Engineer: The target is a DksA/TraR C4-type zinc finger protein from Comamonadaceae. Its site is mostly helical, with acidic, basic and nonpolar side chains.

Target sequence: MTHPAPQDSQRWQAIKAKLLQRQEELEREISAARAEIEQDAQNSPEEPGDAAQRLEAKEVRQAELARDQAEHASIGRALARIDAGEYGQCAQCGQSISEQRLLARPESTLCINCKQEAEEHAH

Starting minibinder, 91 residues: SEEEEEIQEEFREIQRESRRLARLLSGGDYGNEDEMDDLLEDIADKLDDVRRRLKKIKHGGRNYQKYYQRYFSLLDQYDDLKDILEIRRAQ

This is the structural model for those sequences.
């Protein structure tokens, strides 16, 4: 029944505001990136001899879009954890996520060590 | 191919150095600042080298997209570690 101290909830209010602002920015960036990728698929002529460079740029933009989509999903999870009073605890190991990490990447739900481990398993 | 093998080796080296830096940031309060700076610089140099090598491999293959996705994932880890260190130093 007893909720943790209000200071923990107030502590995260500035971070919540940053996450909401970043979420809006990402939604605009993701929409713009999708439109740009669609426009490139419609191909303009007169780029003689550099098809390889165009293909590289397409792959870079697609990878950047995937990164933005992953960040957007992470923001949603972080906001839910703030609302649930779980923010600041690593979702994998349960240890506190360092304040420095949360200030740098407020969307984080894993401590830096568990993030490294998850990245290794993904590849 | 030979370029792909070198890219994969650099990915492993970047991951190893990033793990080392993450441990230093998690455990140390002092005394390892020069090592952390050296690791950041070395990771950045390797990321630059990987990017140059990616321009040399066969475009349009399915591994090409995976390599760029991995490159950006490692770049994101680098930015994470760099930002944590900068905030720690400002405090």

Analyst: Every structure and binding outcome here is computed; none is measured.

Engineer: Take binder substitutions Asp76→Ala and Ile84→Met: gain, loss, or wash?

Analyst: A large predicted loss, so the start remains the running best. In its third helix, Asp76 forms salt bridges with target Arg67 and Lys115, while Ile84 rests against target Arg101 and Ile112. The mutant has no reliable placement, and neither substitution can be blamed alone.

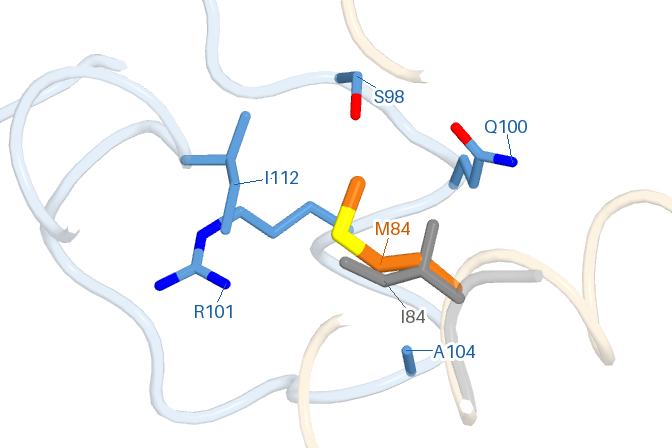
Ile84→Met near target Arg101 and Ile112, with the old side chain gray, the new one orange and target residues blue. In every panel, a dashed line is a polar contact in that particular model; only those that persist from model to model count as bonds in the text.

Engineer: What is expected from Arg19→Lys with Leu81→Tyr?

Analyst: Probably improved binding, making this the running best. In helix 1, Lys19 keeps the salt bridge to target Glu120 and adds contact with Gln116. In helix 3, Tyr81 retains leucine's contact with target Ile112 and hydrogen-bonds to Gln116. Either new contact could help.

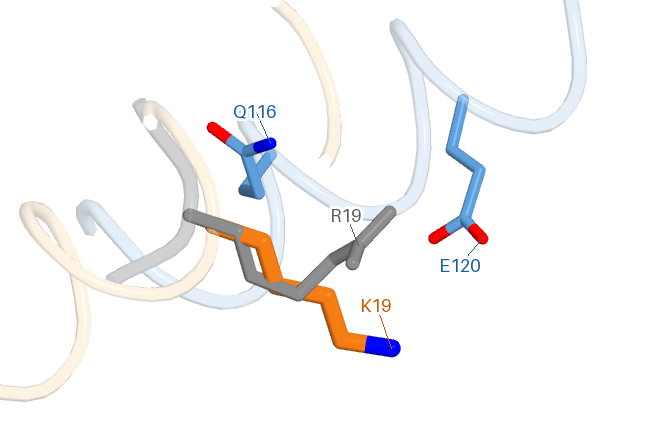
Arg19→Lys beside target Gln116 and Glu120.

Engineer: Should Gln65→Arg with Ile84→His strengthen or weaken binding?

Analyst: It is predicted to weaken it greatly. These helix 3 residues previously touch target Glu59 and Arg101, respectively. Arginine might seem suited to a glutamate, but the mutant's position is too uncertain to reveal new contacts.

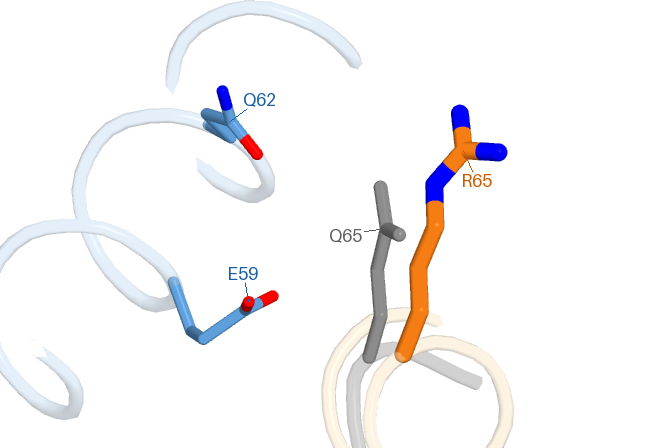
Gln65→Arg near target Glu59 and Gln62, with the mutant laid onto the earlier design's pose.

Engineer: Good or bad for binding: His59→Ala with Arg70→Glu?

Analyst: Very bad, by prediction. Loop residue His59 lies against target Ala52, Leu55 and Glu56, and Arg70 in helix 3 hydrogen-bonds to target His123 and the Glu119 backbone. Lost packing or charge repulsion could hurt, though no dependable bound arrangement emerges to check.

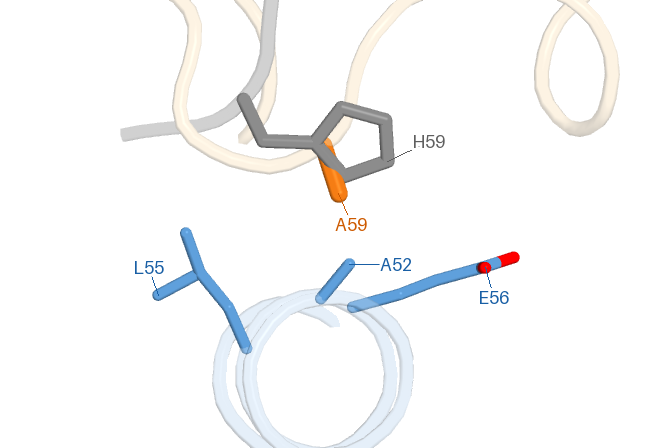
His59→Ala beside target Ala52, Leu55 and Glu56.

Engineer: Quick check on Gly28→Asn with Tyr81→Ile: gain, loss, or wash?

Analyst: A predicted gain, and both carry forward. Loop position 28 has no steady target contact either way. Ile81 keeps touching target Ile112 without tyrosine's hydrogen bond to Gln116, suggesting that nonpolar contact suffices. Binder Asp76 and Asp80 also gain salt bridges to target Lys115.

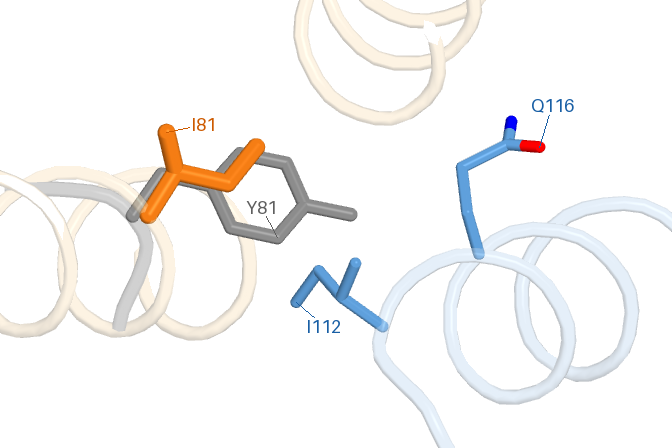
Tyr81→Ile beside target Ile112 and Gln116.

Engineer: What is the expected outcome of Asn63→Glu with Gln65→Ile?

Analyst: Probably much diminished binding. Binder position 63, in helix 3, stays off the target, and Ile65 touches target Glu59 as glutamine does. A nonpolar group may suit that acid poorly. Elsewhere, binder Arg51 loses its salt bridge to target Glu56.

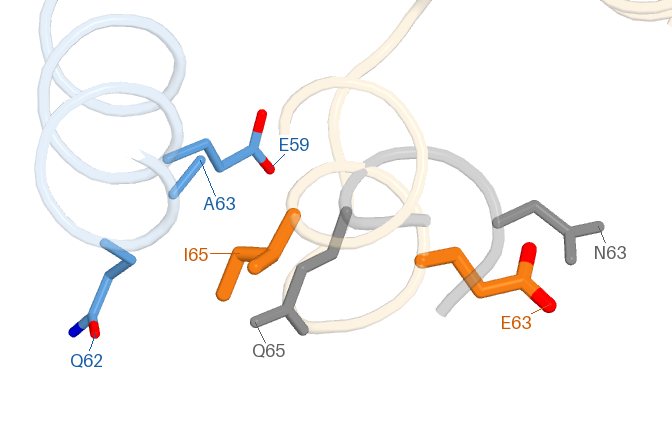
Gln65→Ile and Asn63→Glu with target Glu59, Gln62 and Ala63.

Engineer: Do Gln65→Ile, Ile84→Met and Arg88→Gln strengthen or weaken binding?

Analyst: They are predicted to weaken it sharply. Ile65 loses contact with target Glu59. Met84 keeps isoleucine's target partners, Gln100, Arg101 and Ile112, while position 88, late in helix 3, still only grazes Gln100. Suspicion falls on Ile65 again, but it is not isolated.

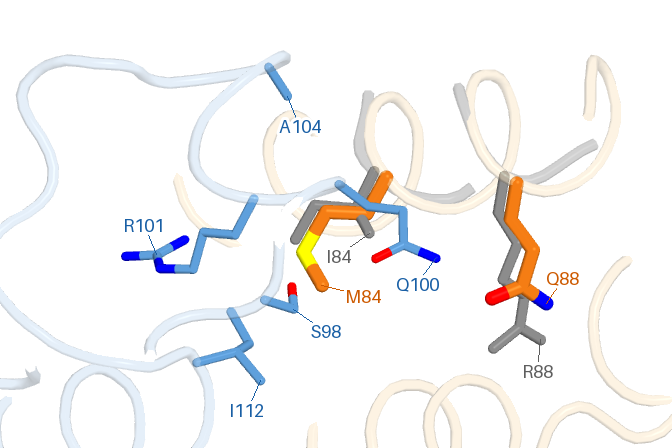
Ile84→Met and Arg88→Gln near target Gln100, Arg101 and Ile112.

Engineer: Good or bad: Arg51→Ala, Tyr64→Leu and Asp79→Gln?

Analyst: Good in the predictions; this becomes the running best. Ala51, in helix 2, gives up the salt bridge to target Glu56. In helix 3, Leu64 reaches target Glu56 and Glu59, where tyrosine meets only Glu59, and position 79 still just brushes target Arg105. Leucine may fit the glutamates' carbon stems better, though its share of the gain is unknown.

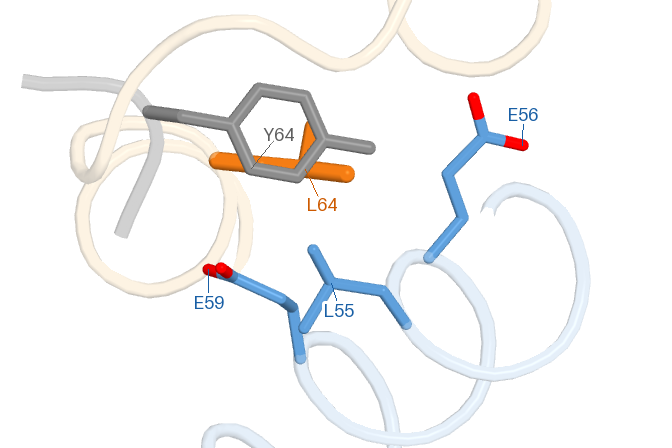
Tyr64→Leu beside target Leu55, Glu56 and Glu59.

Engineer: Gln15→Arg with Asp76→Ala: gain, loss, or wash?

Analyst: A large computed loss. Arg15, in helix 1, preserves glutamine's contacts with target Gln116 and Glu120 and adds a hydrogen bond to the Gln116 backbone. Ala76 loses the salt bridge to target Arg67. That missing charge pair is a plausible cause, but Arg15 may contribute.

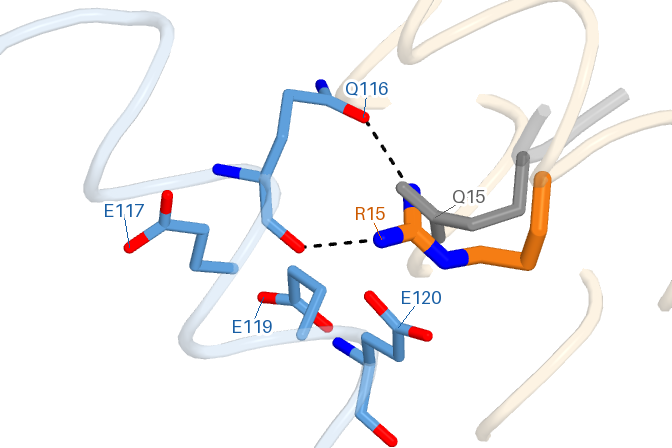
Gln15→Arg near target Gln116, Glu119 and Glu120.

Engineer: What should I expect from Ser26→Gln with Gln77→Asp?

Analyst: Probably about the same binding, so neither is kept. Gln26, in helix 1, retains the hydrogen bond to target Asn113 and adds packing there and on Ile112. Asp77, in helix 3, still hydrogen-bonds to target Gln116 and gains a salt bridge to Lys115, but sits near negatively charged Glu119. Attraction and repulsion may cancel.

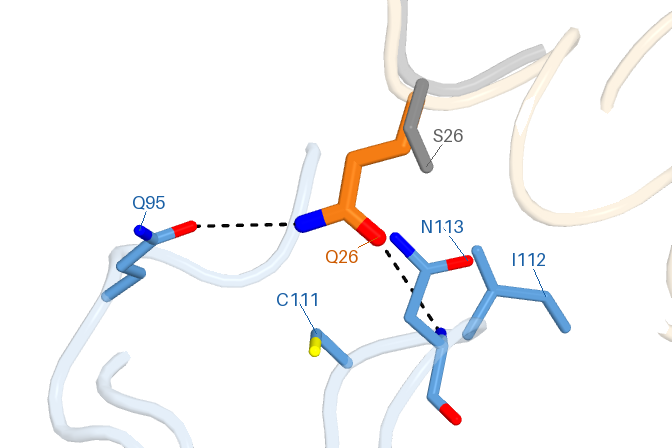
Ser26→Gln beside target Ile112 and Asn113.

Engineer: Would Arg23→Phe with Phe72→Met strengthen or weaken binding?

Analyst: Predicted binding is far weaker. Position 23, in helix 1, hardly reaches target Asn113 with either residue. In helix 3, Phe72 spans target Ala63, Glu64 and Arg67, whereas Met72 misses Arg67. A flexible chain may be a poor replacement for the broad ring.

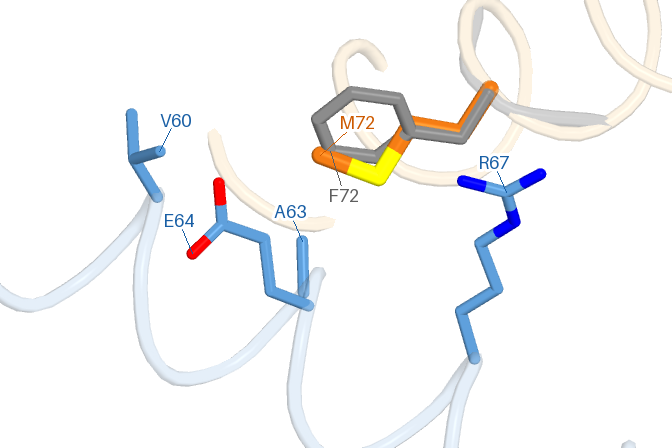
Phe72→Met near target Ala63, Glu64 and Arg67.

Engineer: Good or bad: Leu64→Arg with Leu75→Arg?

Analyst: Bad, as modelled. Arg64 exchanges leucine's packing for salt bridges to target Glu56 and Glu59. Along helix 3, however, Arg75 puts positive charge near target Arg67, which leucine merely skims, and binder Gln65 loses contacts. These costs may outweigh the new bridges.

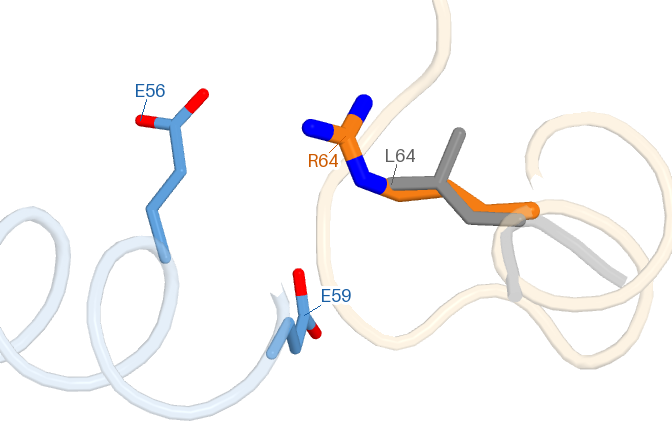
Leu64→Arg beside target Glu56 and Glu59, with the old binder laid onto the new pose.

Engineer: Gain, loss, or wash for Gln65→Pro with Phe72→Ile?

Analyst: A large predicted loss. Pro65 still touches target Glu59 but loses the backbone hydrogen bond to it, along with contacts to Gln62 and Ala63. Proline lacks a backbone amide hydrogen, which may explain the missing bond. Ile72 also drops the ring's contact with target Glu64, so either could be responsible.

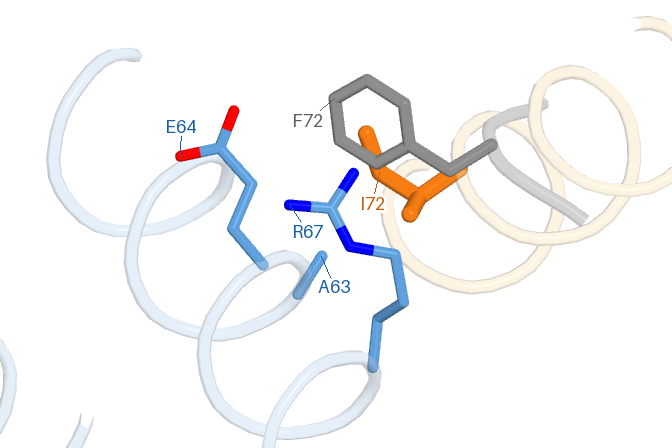
Phe72→Ile near target Ala63, Glu64 and Arg67.

Engineer: What is expected of Gly61→Ser, Leu64→Val and Asp76→Ala?

Analyst: Probably diminished binding. Loop position 61 remains marginal to target Glu59. The shorter Val64 keeps target Glu59 but misses Glu56, and Ala76 again forfeits the bridge to target Arg67. New hydrogen bonds from the binder's loop to Glu59 apparently do not compensate.

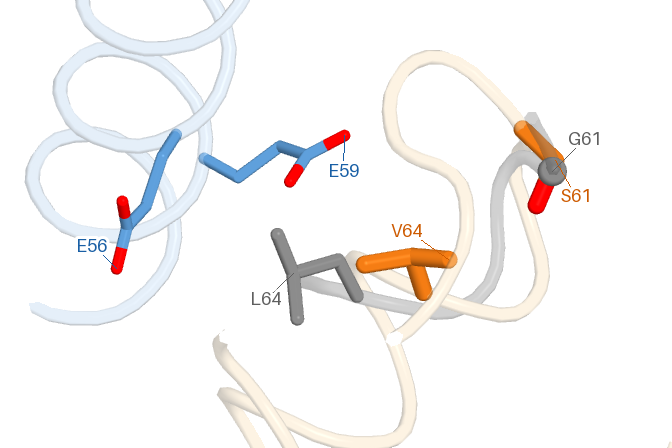
Leu64→Val and Gly61→Ser near target Glu56 and Glu59.

Engineer: Stronger or weaker with Asp76→Phe, Asp83→Asn and Ile84→Phe?

Analyst: Predicted to be much weaker. In the running best, these helix 3 aspartates pair with target Arg67 and Arg105, and Ile84 meets target Gln100 and Arg101. The mutant cannot be placed with confidence. Removing two charges while adding bulky rings plausibly spoils the match to this basic patch.

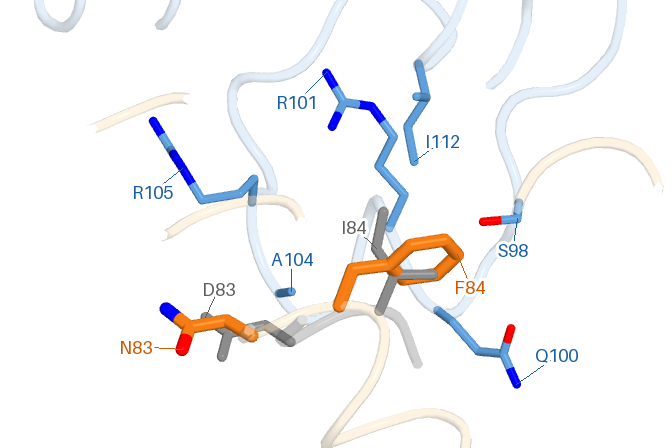
Ile84→Phe and Asp83→Asn near target Gln100, Arg101 and Arg105.

Engineer: Good or bad: Gln15→Ser with Arg88→Lys?

Analyst: Good, by prediction, and both join the running best. Ser15 gives up contact with target Glu120 and now hydrogen-bonds to Gln116 through its own backbone. Lys88 settles against target Gln100, which arginine scarcely reaches. Smaller side chains may fit better here, though their effects cannot be separated.

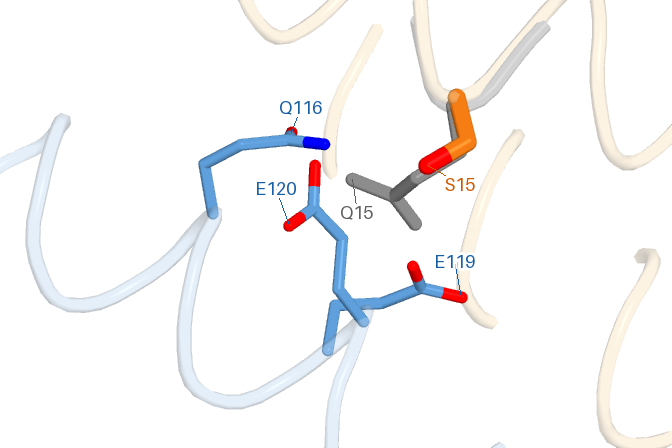
Gln15→Ser near target Gln116, Glu119 and Glu120.

Engineer: Ser15→Arg with Leu64→Val: gain, loss, or wash?

Analyst: A large predicted loss. Arg15 trades the bond to target Gln116 for one to the Glu119 backbone, and lies against Glu119 and Glu120 without a salt bridge. Val64 again misses target Glu56, while binder Gln65 loses its hold on target Glu59 and Ala63. That disruption accompanies both valine mutants and may contribute.

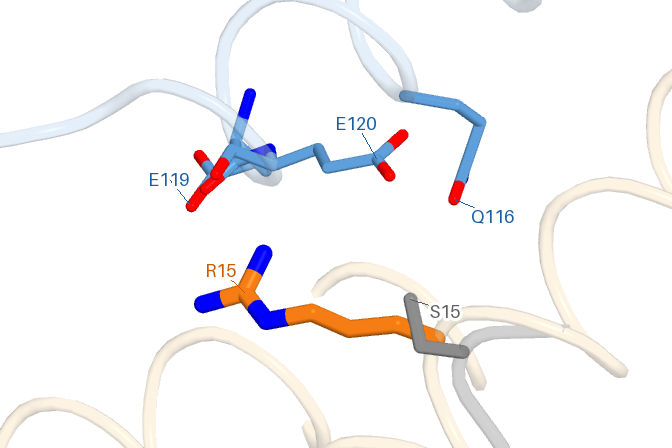
Ser15→Arg near target Gln116, Glu119 and Glu120.

Engineer: Which design is best overall?

Analyst: The one carrying Gln15→Ser, Arg19→Lys, Gly28→Asn, Arg51→Ala, Tyr64→Leu, Asp79→Gln, Leu81→Ile and Arg88→Lys. It is predicted to bind far better than the start, with a confidently modelled interface.

Final sequence: SEEEEEIQEEFREISRESKRLARLLSGNDYGNEDEMDDLLEDIADKLDDVARRLKKIKHGGRNLQKYYQRYFSLLDQYQDIKDILEIKRAQ

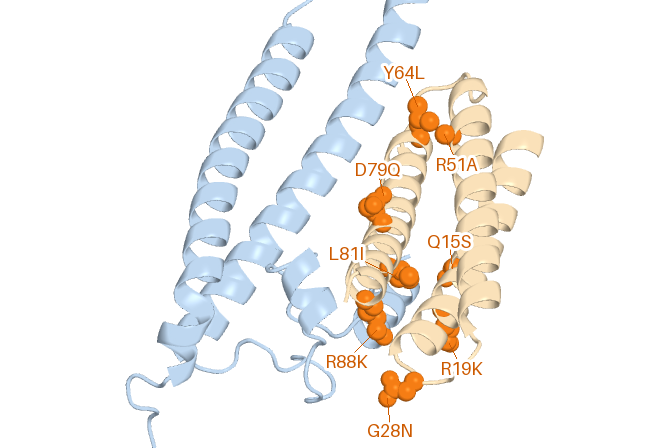
The final complex, with the target pale blue, the binder pale orange and side chains that differ from the start as orange spheres.

Engineer: What does this target want from a binder?

Analyst: The predictions favor an interface carried by helix 3. Acidic side chains face the target's arginines: binder Asp76 pairs with Arg67, Asp80 with Arg101 and Arg105, and Asp83 with Arg105. Nonpolar residues flank them, with Phe72's ring across target Ala63, Glu64 and Arg67, Ile81 and Ile84 on target Ile112, and Ile87 on target Leu103 and Ala104.

Near target Glu56 and Glu59, they favor leucine at binder position 64 and glutamine at 65. Polar groups suit the other side: binder Ser26 hydrogen-bonds to target Asn113, Gln77 and the Ser15 backbone to target Gln116, and Ser73 to target Glu119, which also pairs with binder Arg70.

They disfavor mutants that replace binder Gln65, Phe72, Asp76 or Ile84, shorten Leu64 to valine, put arginine at 15, or bring positive charge beside target Arg67. Because the substitutions come in groups, these preferences are inferences, and an added salt bridge does not guarantee better predicted binding.